Scientist: The target is a methylated-DNA-[protein]-cysteine S-methyltransferase DNA binding domain-containing protein from the Terrabacteria group.

Target sequence: MNGTFHSVYEIVARIPEGKVATYGQIAQMLGKPRGARLVGWAMRAAPEHLDLPCHRVINRLGEMAPDYVFGGAHIQRALLEGEGVTFDRHGRVNMERHRWIG

Starting nanobody, numbered sequentially: EVQLVESGGGLVQAGESLRLSCAASGSISSINLIGWYRQPPGKQREGVAAILRSDKTSYAESVKGRFAISKANAKNTVYLQMNSLRPEDTAVYYCKVYKGNRRYWGQGTQVTVSS

Predicted structure:
């Protein structure tokens, strides 16, 4: 496993139920403030057996991942809604309420 | 650990209906989300329908109005009613359960829709 990817997974594993983090936020926590794409690649490579809460990672606008990442944006949204996450009328996460403060 | 067994797949003609079942080895009343996924030939697995613990449902746009997800907590079973089937609905259908952060898959059941 790539050592940087492992560090991404350790951070993602800490995101609490009902909270979300952005790709850029995770990159900053790694000391790589321009590494949001790297975080995205690590998330796509995540082994399923690690049971990571990848659905809690979203972009800076509060939008779901593209349909191909979780089998569909409606699945990611359903997972977040089941944890009590709320959305605005444009389908974006209410970031003021749900953004994880690390 | 949750074990999942799908059934109800088969070969049907376009326009016909099928009902898939997913029997769970334990209680489903505490499970966060139960979903149906499908993998069409040569394509990536995609989410089809989901039902939350609260009974709220969600669907992929391609199946809205034709498919219905439901559950029977007393039977520990989740269903997918598939109406007005089309050849593009041909896929292996999988049941998936999210319990906490843990994820459990069934083995899949083949659905083939001929024109």
């Amino acid at each position: 496993m790539n050592g940087t990817f492992h560090s991404v997974y350790e951070i993602v594993a800490r995101i609490p139920e009902g909270k979300v983090a952005t790709y850029g936020q995770i990159a900053q926590m790694l000391g790589k403030p321009r590494g949001a794409r790297l975080v995205g690649w690590a998330m796509r490579a995540a082994p399923e057996h690690l049971d990571l809460p990848c659905h809690r990672v979203i972009n800076r606008l509060g939008e779901m991942a593209p349909d191909y990442v979780f089998g569909g944006a409606h699945i990611q949204r359903a997972l977040l809604e089941g944890e009590g996450v709320t959305f605005d009328r444009h389908g974006r996460v209410n970031m003021e309420r749900h953004r994880w403060i690390g | 650990e949750v074990q999942l067994v799908e059934s109800g797949g088969g070969l049907v003609q376009a326009g016909e209906s099928l009902r898939l079942s997913c029997a769970a080895s334990g209680s489903i009343s505490s499970i966060n989300l139960i979903g149906w996924y499908r993998q069409p030939p040569g394509k990536q697995r995609e989410g089809v329908a989901a039902i939350l613990r609260s009974d709220k449902t969600s669907y992929a746009e391609s199946v809205k109005g034709r498919f219905a997800i439901s559950k029977a907590n007393a039977k520990n079973t989740v269903y997918l009613q598939m109406n007005s089937l089309r050849p593009e609905d041909t896929a292996v259908y999988y049941c998936k359960v999210y319990k906490g952060n843990r994820r459990y898959w069934g083995q899949g059941t083949q659905v083939t829709v001929s024109s």

The structures and binding effects are all computed, with none tested experimentally.

With asparagine in place of the binder's Ser58 and serine in place of Arg102, is it predicted to bind less well?

Colleague: Yes, less well. Position 58 in CDR2 still rests against target His74, and position 102 in CDR3 still grazes target Asp51. The contacts don't explain the drop, though losing a positive charge near an aspartate may contribute.

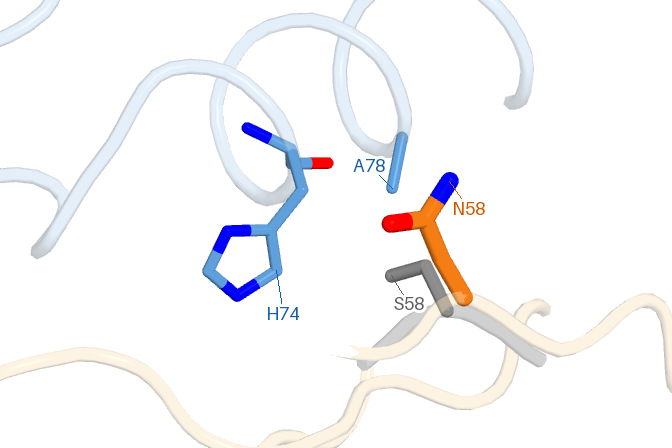
Asparagine in place of Ser58 by target His74 and Ala78, with the old side chain gray, the new one orange and target residues blue. Each close-up shows one of several predicted models, with close polar atoms joined by dashes; the discussion ignores those that don't recur across predictions.

Scientist: Do methionine in place of Tyr98 and tyrosine in place of Arg103 make the modeled binder stickier?

Colleague: No, less sticky. Met98 keeps CDR3 against target Leu79, but Tyr103 loses the arginine's hydrogen bond to the backbone of target Leu52. The binder shifts, gaining contact with target Phe70 while framework Gly47 loses its backbone bond to target Gly71.

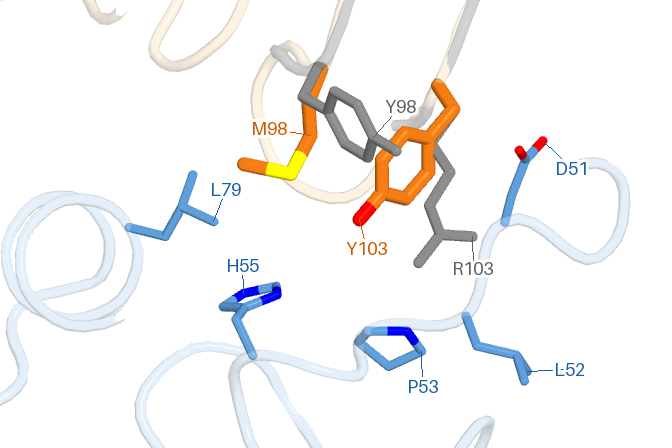
Tyrosine in place of Arg103 and methionine in place of Tyr98 by target Asp51, Leu52 and Leu79, with the old binder overlaid on the new pose.

Scientist: Do valine in place of Leu33 and proline in place of Tyr98 give a better or worse predicted binder?

Colleague: A far worse one, with no reliable placement on the target. Leu33 in CDR1 and Tyr98 both cover target Leu79, so shrinking them may strip that hydrophobic patch. Proline could also distort CDR3.

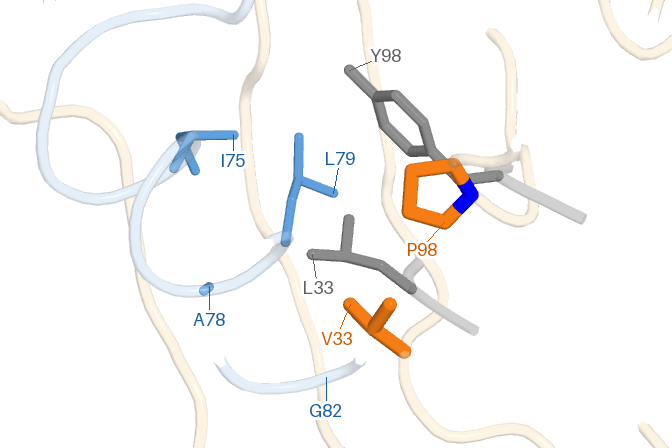
Valine in place of Leu33 and proline in place of Tyr98 near target Ala78 and Leu79.

Scientist: Does valine in place of Leu33, now with phenylalanine in place of Leu52, improve computed affinity?

Colleague: No, affinity is poorer. The shorter Val33 keeps target Leu79 but loses Ala78. In CDR2, Phe52 keeps target Ala78 but loses Gly82, perhaps because a rigid ring sits awkwardly on this helix.

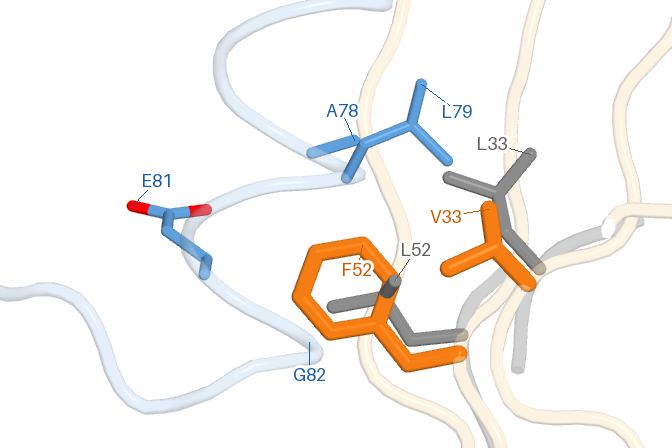
Phenylalanine in place of Leu52 and valine in place of Leu33 by target Ala78, Leu79 and Gly82.

Scientist: Where do valine in place of Leu52 and asparagine in place of Ser54 leave predicted binding?

Colleague: Ahead, making this the best design so far. Val52 keeps target Ala78 and Gly82, while position 54 has no stable contact either way. Binder Arg53 gains a salt bridge to target Glu17, and Ser58 a hydrogen bond to target His74's backbone, although CDR3 loses links to target Glu48 and Arg56. The smaller valine may let CDR2 settle closer.

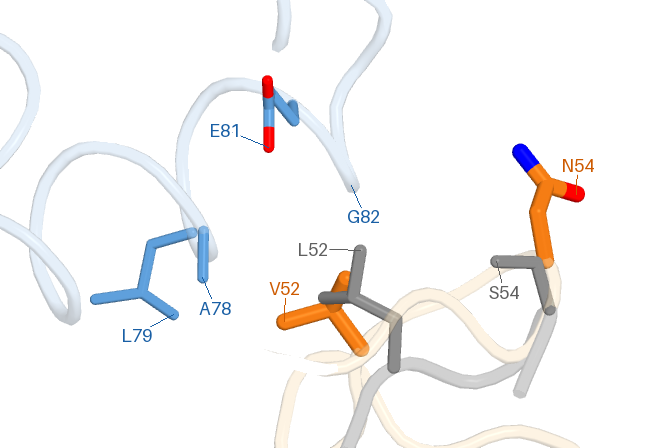
Valine in place of Leu52 and asparagine in place of Ser54 near target Ala78 and Gly82.

Scientist: With lysine in place of both Arg53 and Arg103, does the modeled binder hold on more or less avidly?

Colleague: Apparently neither, so both arginines stay. Lys53 preserves the bridge to target Glu17. Lys103 loses the backbone bond to target Leu52, but new CDR2-side contacts with target His74 may compensate.

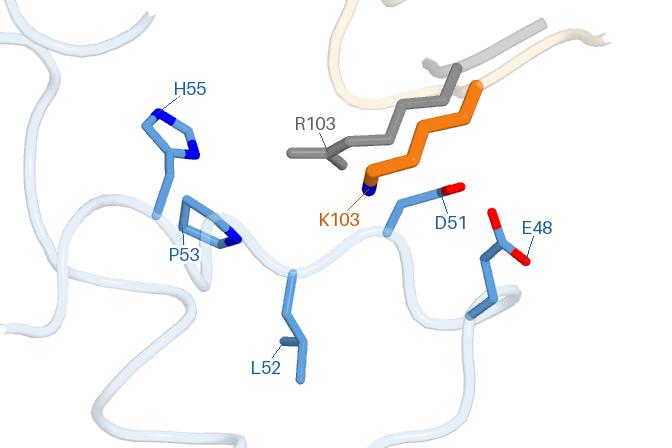
Lysine in place of Arg103 near target Glu48, Asp51 and Leu52.

Scientist: With leucine in place of Ser58 and glutamine in place of Arg103, is binding expected to fall below the best design so far?

Colleague: Yes, far below, and no dependable complex emerges. The original residues hydrogen-bond to the target backbone at His74 and Leu52, respectively. Leucine has no hydroxyl and glutamine is shorter and uncharged, so both anchors may be lost.

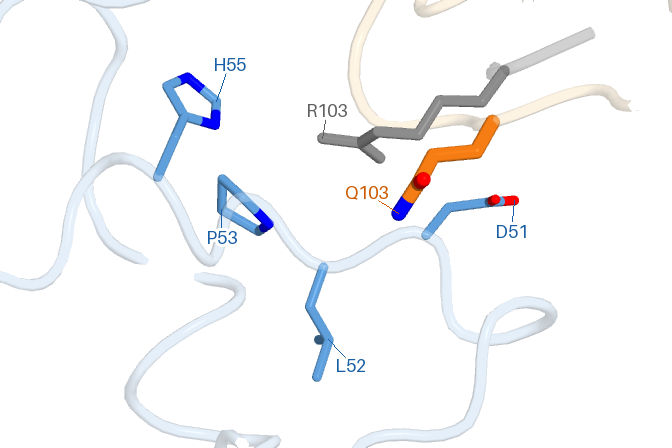
Glutamine in place of Arg103 near target Asp51 and Leu52.

Scientist: Are phenylalanine in place of Val52 and arginine in place of Tyr98 predicted to make it stickier?

Colleague: No, much less sticky, and its position becomes uncertain. The ring may crowd target Ala78, while arginine puts a charge where tyrosine lies against target His55 and Leu79.

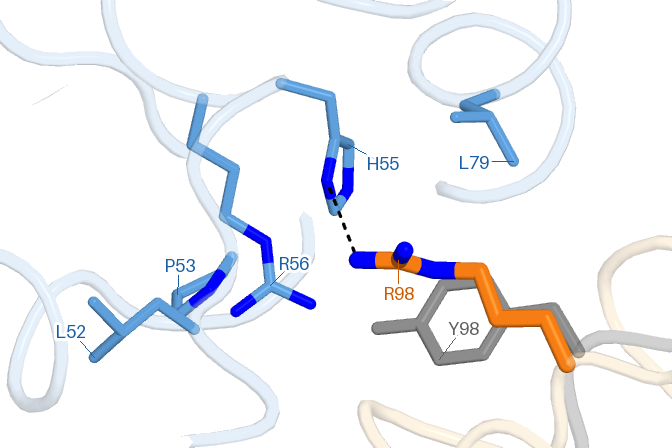
Arginine in place of Tyr98 near target His55, Arg56 and Leu79.

Scientist: Do lysine in place of Arg53 and threonine in place of Ser58 make a better or worse binder in the model?

Colleague: A better one, and both carry forward. Lys53 retains target Glu17 and Gly82. Thr58 keeps the backbone bond to target His74 and adds packing against His74 and Ala78, while Val52 leaves target Gly82. Threonine's extra methyl plausibly helps, though it isn't tested alone.

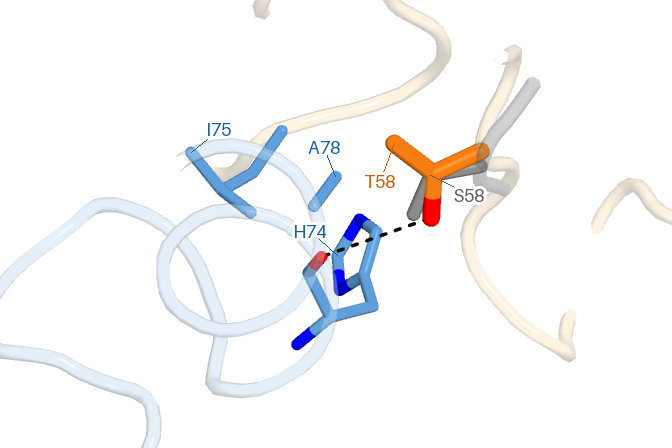
Threonine in place of Ser58 by target His74, Ile75 and Ala78.

Scientist: Do aspartate in place of Asn32 and phenylalanine in place of Val52 raise predicted affinity?

Colleague: No, it falls sharply, leaving no trustworthy binding arrangement. Asn32 in CDR1 only brushes target Leu79, a poor neighbor for a charge. Phenylalanine may again be too bulky where valine fits against target Ala78 and Leu79.

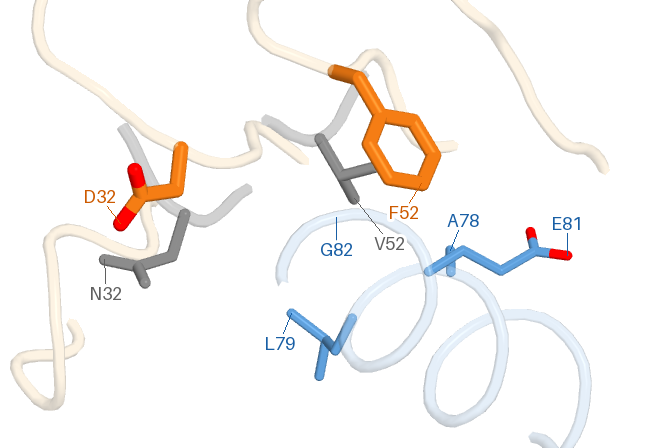
Phenylalanine in place of Val52 and aspartate in place of Asn32 near target Ala78 and Leu79.

Scientist: Where does the model put glutamine in place of Asn32 with tyrosine in place of Leu33?

Colleague: Behind the best design so far. Gln32 still just grazes target Leu79, while Tyr33 keeps Leu79 and adds target Ile75. Framework Tyr37 also gains a bond to target Phe70's backbone, so the contacts don't account for the decline.

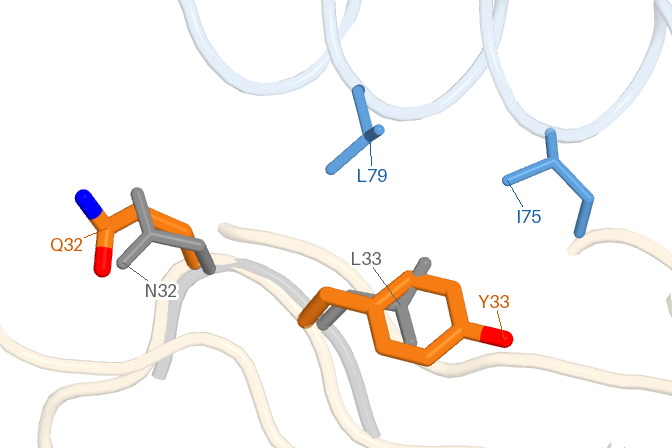
Tyrosine in place of Leu33 and glutamine in place of Asn32 by target Ile75 and Leu79.

Scientist: With tyrosine in place of Lys53 and arginine in place of Lys56, is predicted binding more or less avid?

Colleague: Much less avid. Tyr53 still touches target Gly82 but cannot form the salt bridge to Glu17, a likely cost. Binder Arg56 keeps the bridge to target Glu81 but loses the lysine's packing against it.

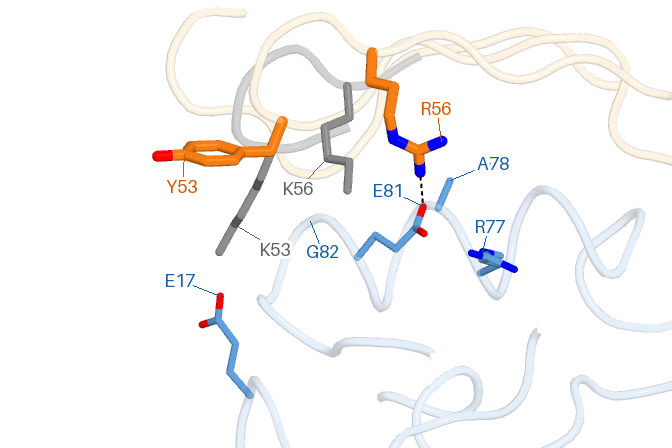
Tyrosine in place of Lys53 and arginine in place of Lys56 near target Glu17, Glu81 and Gly82.

Scientist: With glutamine in place of Val52 and arginine in place of Asn101, should we expect it to bind less well?

Colleague: Yes, far less well. Gln52 trades hydrophobic contact with target Ala78 and Leu79 for a hydrogen bond to Glu81, and binder Lys53 loses target Glu17 and Gly82. Arg101 in CDR3 only skims the target, so the disruption of CDR2 seems the likelier cause.

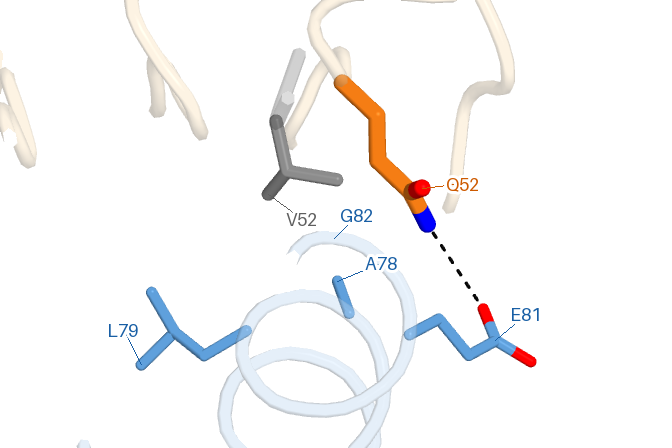
Glutamine in place of Val52 by target Ala78, Leu79 and Glu81.

Scientist: Do leucine in place of Lys53 and lysine in place of Arg102 make it stickier in the predictions?

Colleague: No, less sticky. Lys102 preserves the salt bridge that arginine now makes with target Asp51. Leu53 keeps target Gly82 but gives up Glu17, again suggesting that a positive charge matters here.

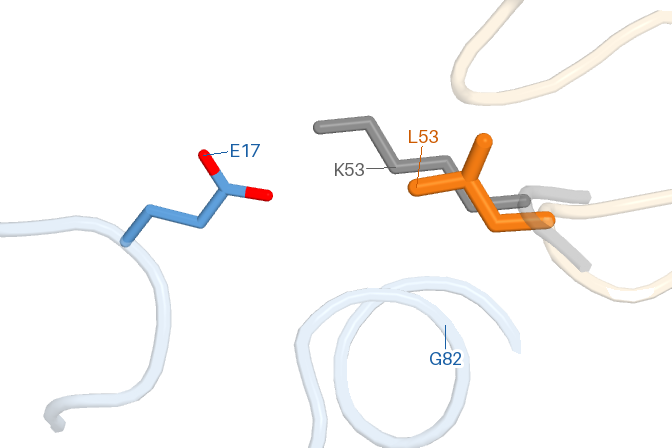
Leucine in place of Lys53 near target Glu17 and Gly82.

Scientist: Are arginine in place of Val52 and leucine in place of Asn54 computed to give a better or worse binder?

Colleague: A much worse one. Arg52 gains a salt bridge to target Glu81 but leaves Leu79, and Leu54 loses a faint touch on target Gly82. Binder Lys53 again loses target Glu17, so a long side chain at 52 may displace its neighbor.

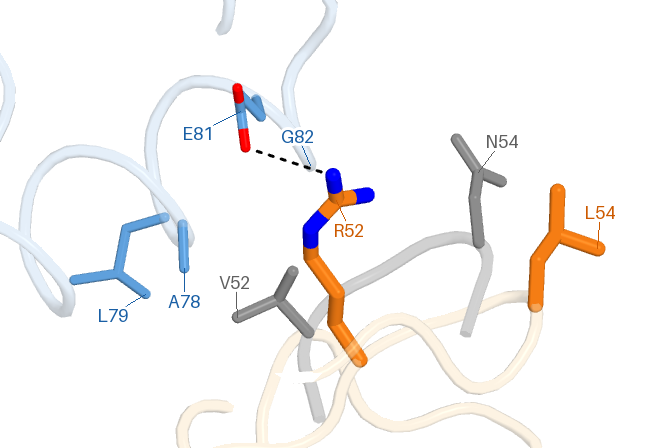
Arginine in place of Val52 and leucine in place of Asn54 near target Ala78, Glu81 and Gly82.

Scientist: Do isoleucine in place of Lys56 and proline in place of Asn101 bring better modeled affinity?

Colleague: Yes, and this becomes the best design so far. Ile56 lies against target Glu81 without the salt bridge, and Pro101, like asparagine, hardly reaches target Asp51. The contacts don't explain the gain, though exposed salt bridges often contribute little because water competes for both charges.

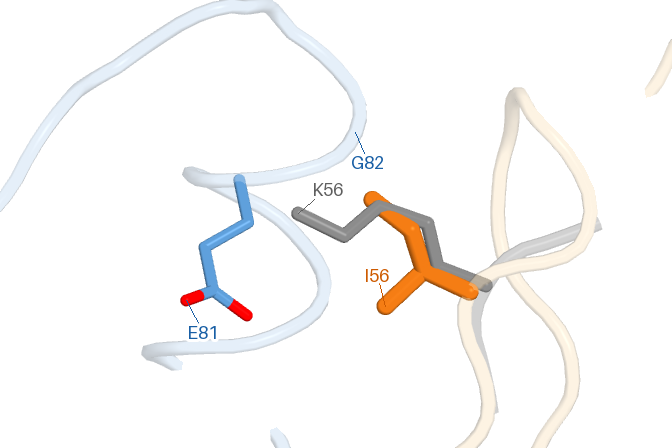
Isoleucine in place of Lys56 by target Glu81 and Gly82.

Scientist: Where do phenylalanine in place of Tyr98 and asparagine in place of Pro101 stand in predicted binding?

Colleague: Level, so neither mutation is kept. Phe98 still contacts target His55 and Leu79, suggesting the hydroxyl is dispensable. Asn101 now packs against target Asp51, Leu52 and Pro53, with no net gain for the pair.

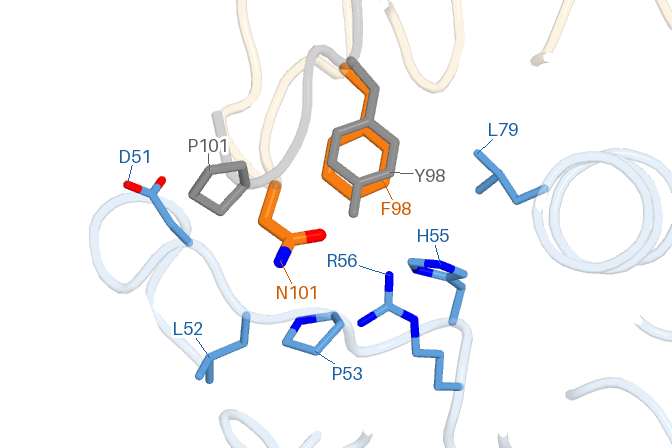
Phenylalanine in place of Tyr98 and asparagine in place of Pro101 by target Asp51, His55 and Leu79.

Scientist: Which design is best overall?

Colleague: The one carrying Val52, Lys53, Asn54, Ile56, Thr58 and Pro101. It has a confidently modeled interface and is predicted to bind far better than the start.

Its sequence is: EVQLVESGGGLVQAGESLRLSCAASGSISSINLIGWYRQPPGKQREGVAAIVKNDITTYAESVKGRFAISKANAKNTVYLQMNSLRPEDTAVYYCKVYKGPRRYWGQGTQVTVSS

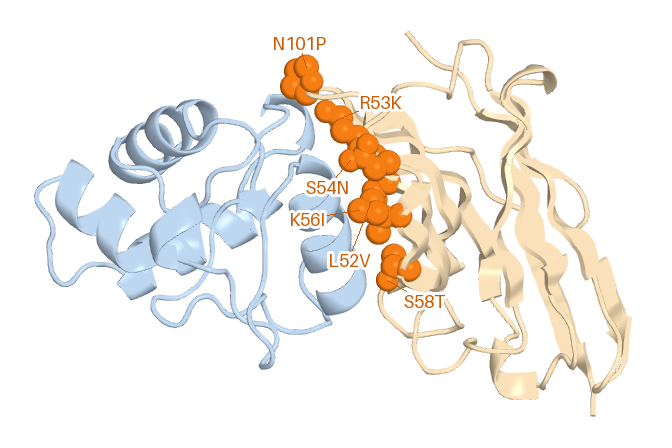
The whole final complex, with the target pale blue, the binder pale orange and side chains that differ from the start as orange spheres.

Scientist: What does this target want from a binder?

Colleague: The predictions favor a close fit along the target helix from His74 to Gly82. On the binder, that means leucine at 33, a compact hydrophobic residue at 52, an aromatic ring at 98, and threonine at 58 to combine packing with a backbone hydrogen bond. Position 56 accepts isoleucine against target Glu81.

Around that core, they favor positive side chains at 53 for target Glu17, at 102 for target Asp51, and at 103, where arginine reaches target Leu52's backbone. The framework contributes too, with Gly47 bonding to target Gly71 and His74, and Trp105 to target Glu48.

Since the mutations come in pairs, individual effects remain inferences. Still, the predictions argue against bulky or long polar residues at 52, uncharged ones at 53 or 103, asparagine or leucine at 58, and losing the ring at 98.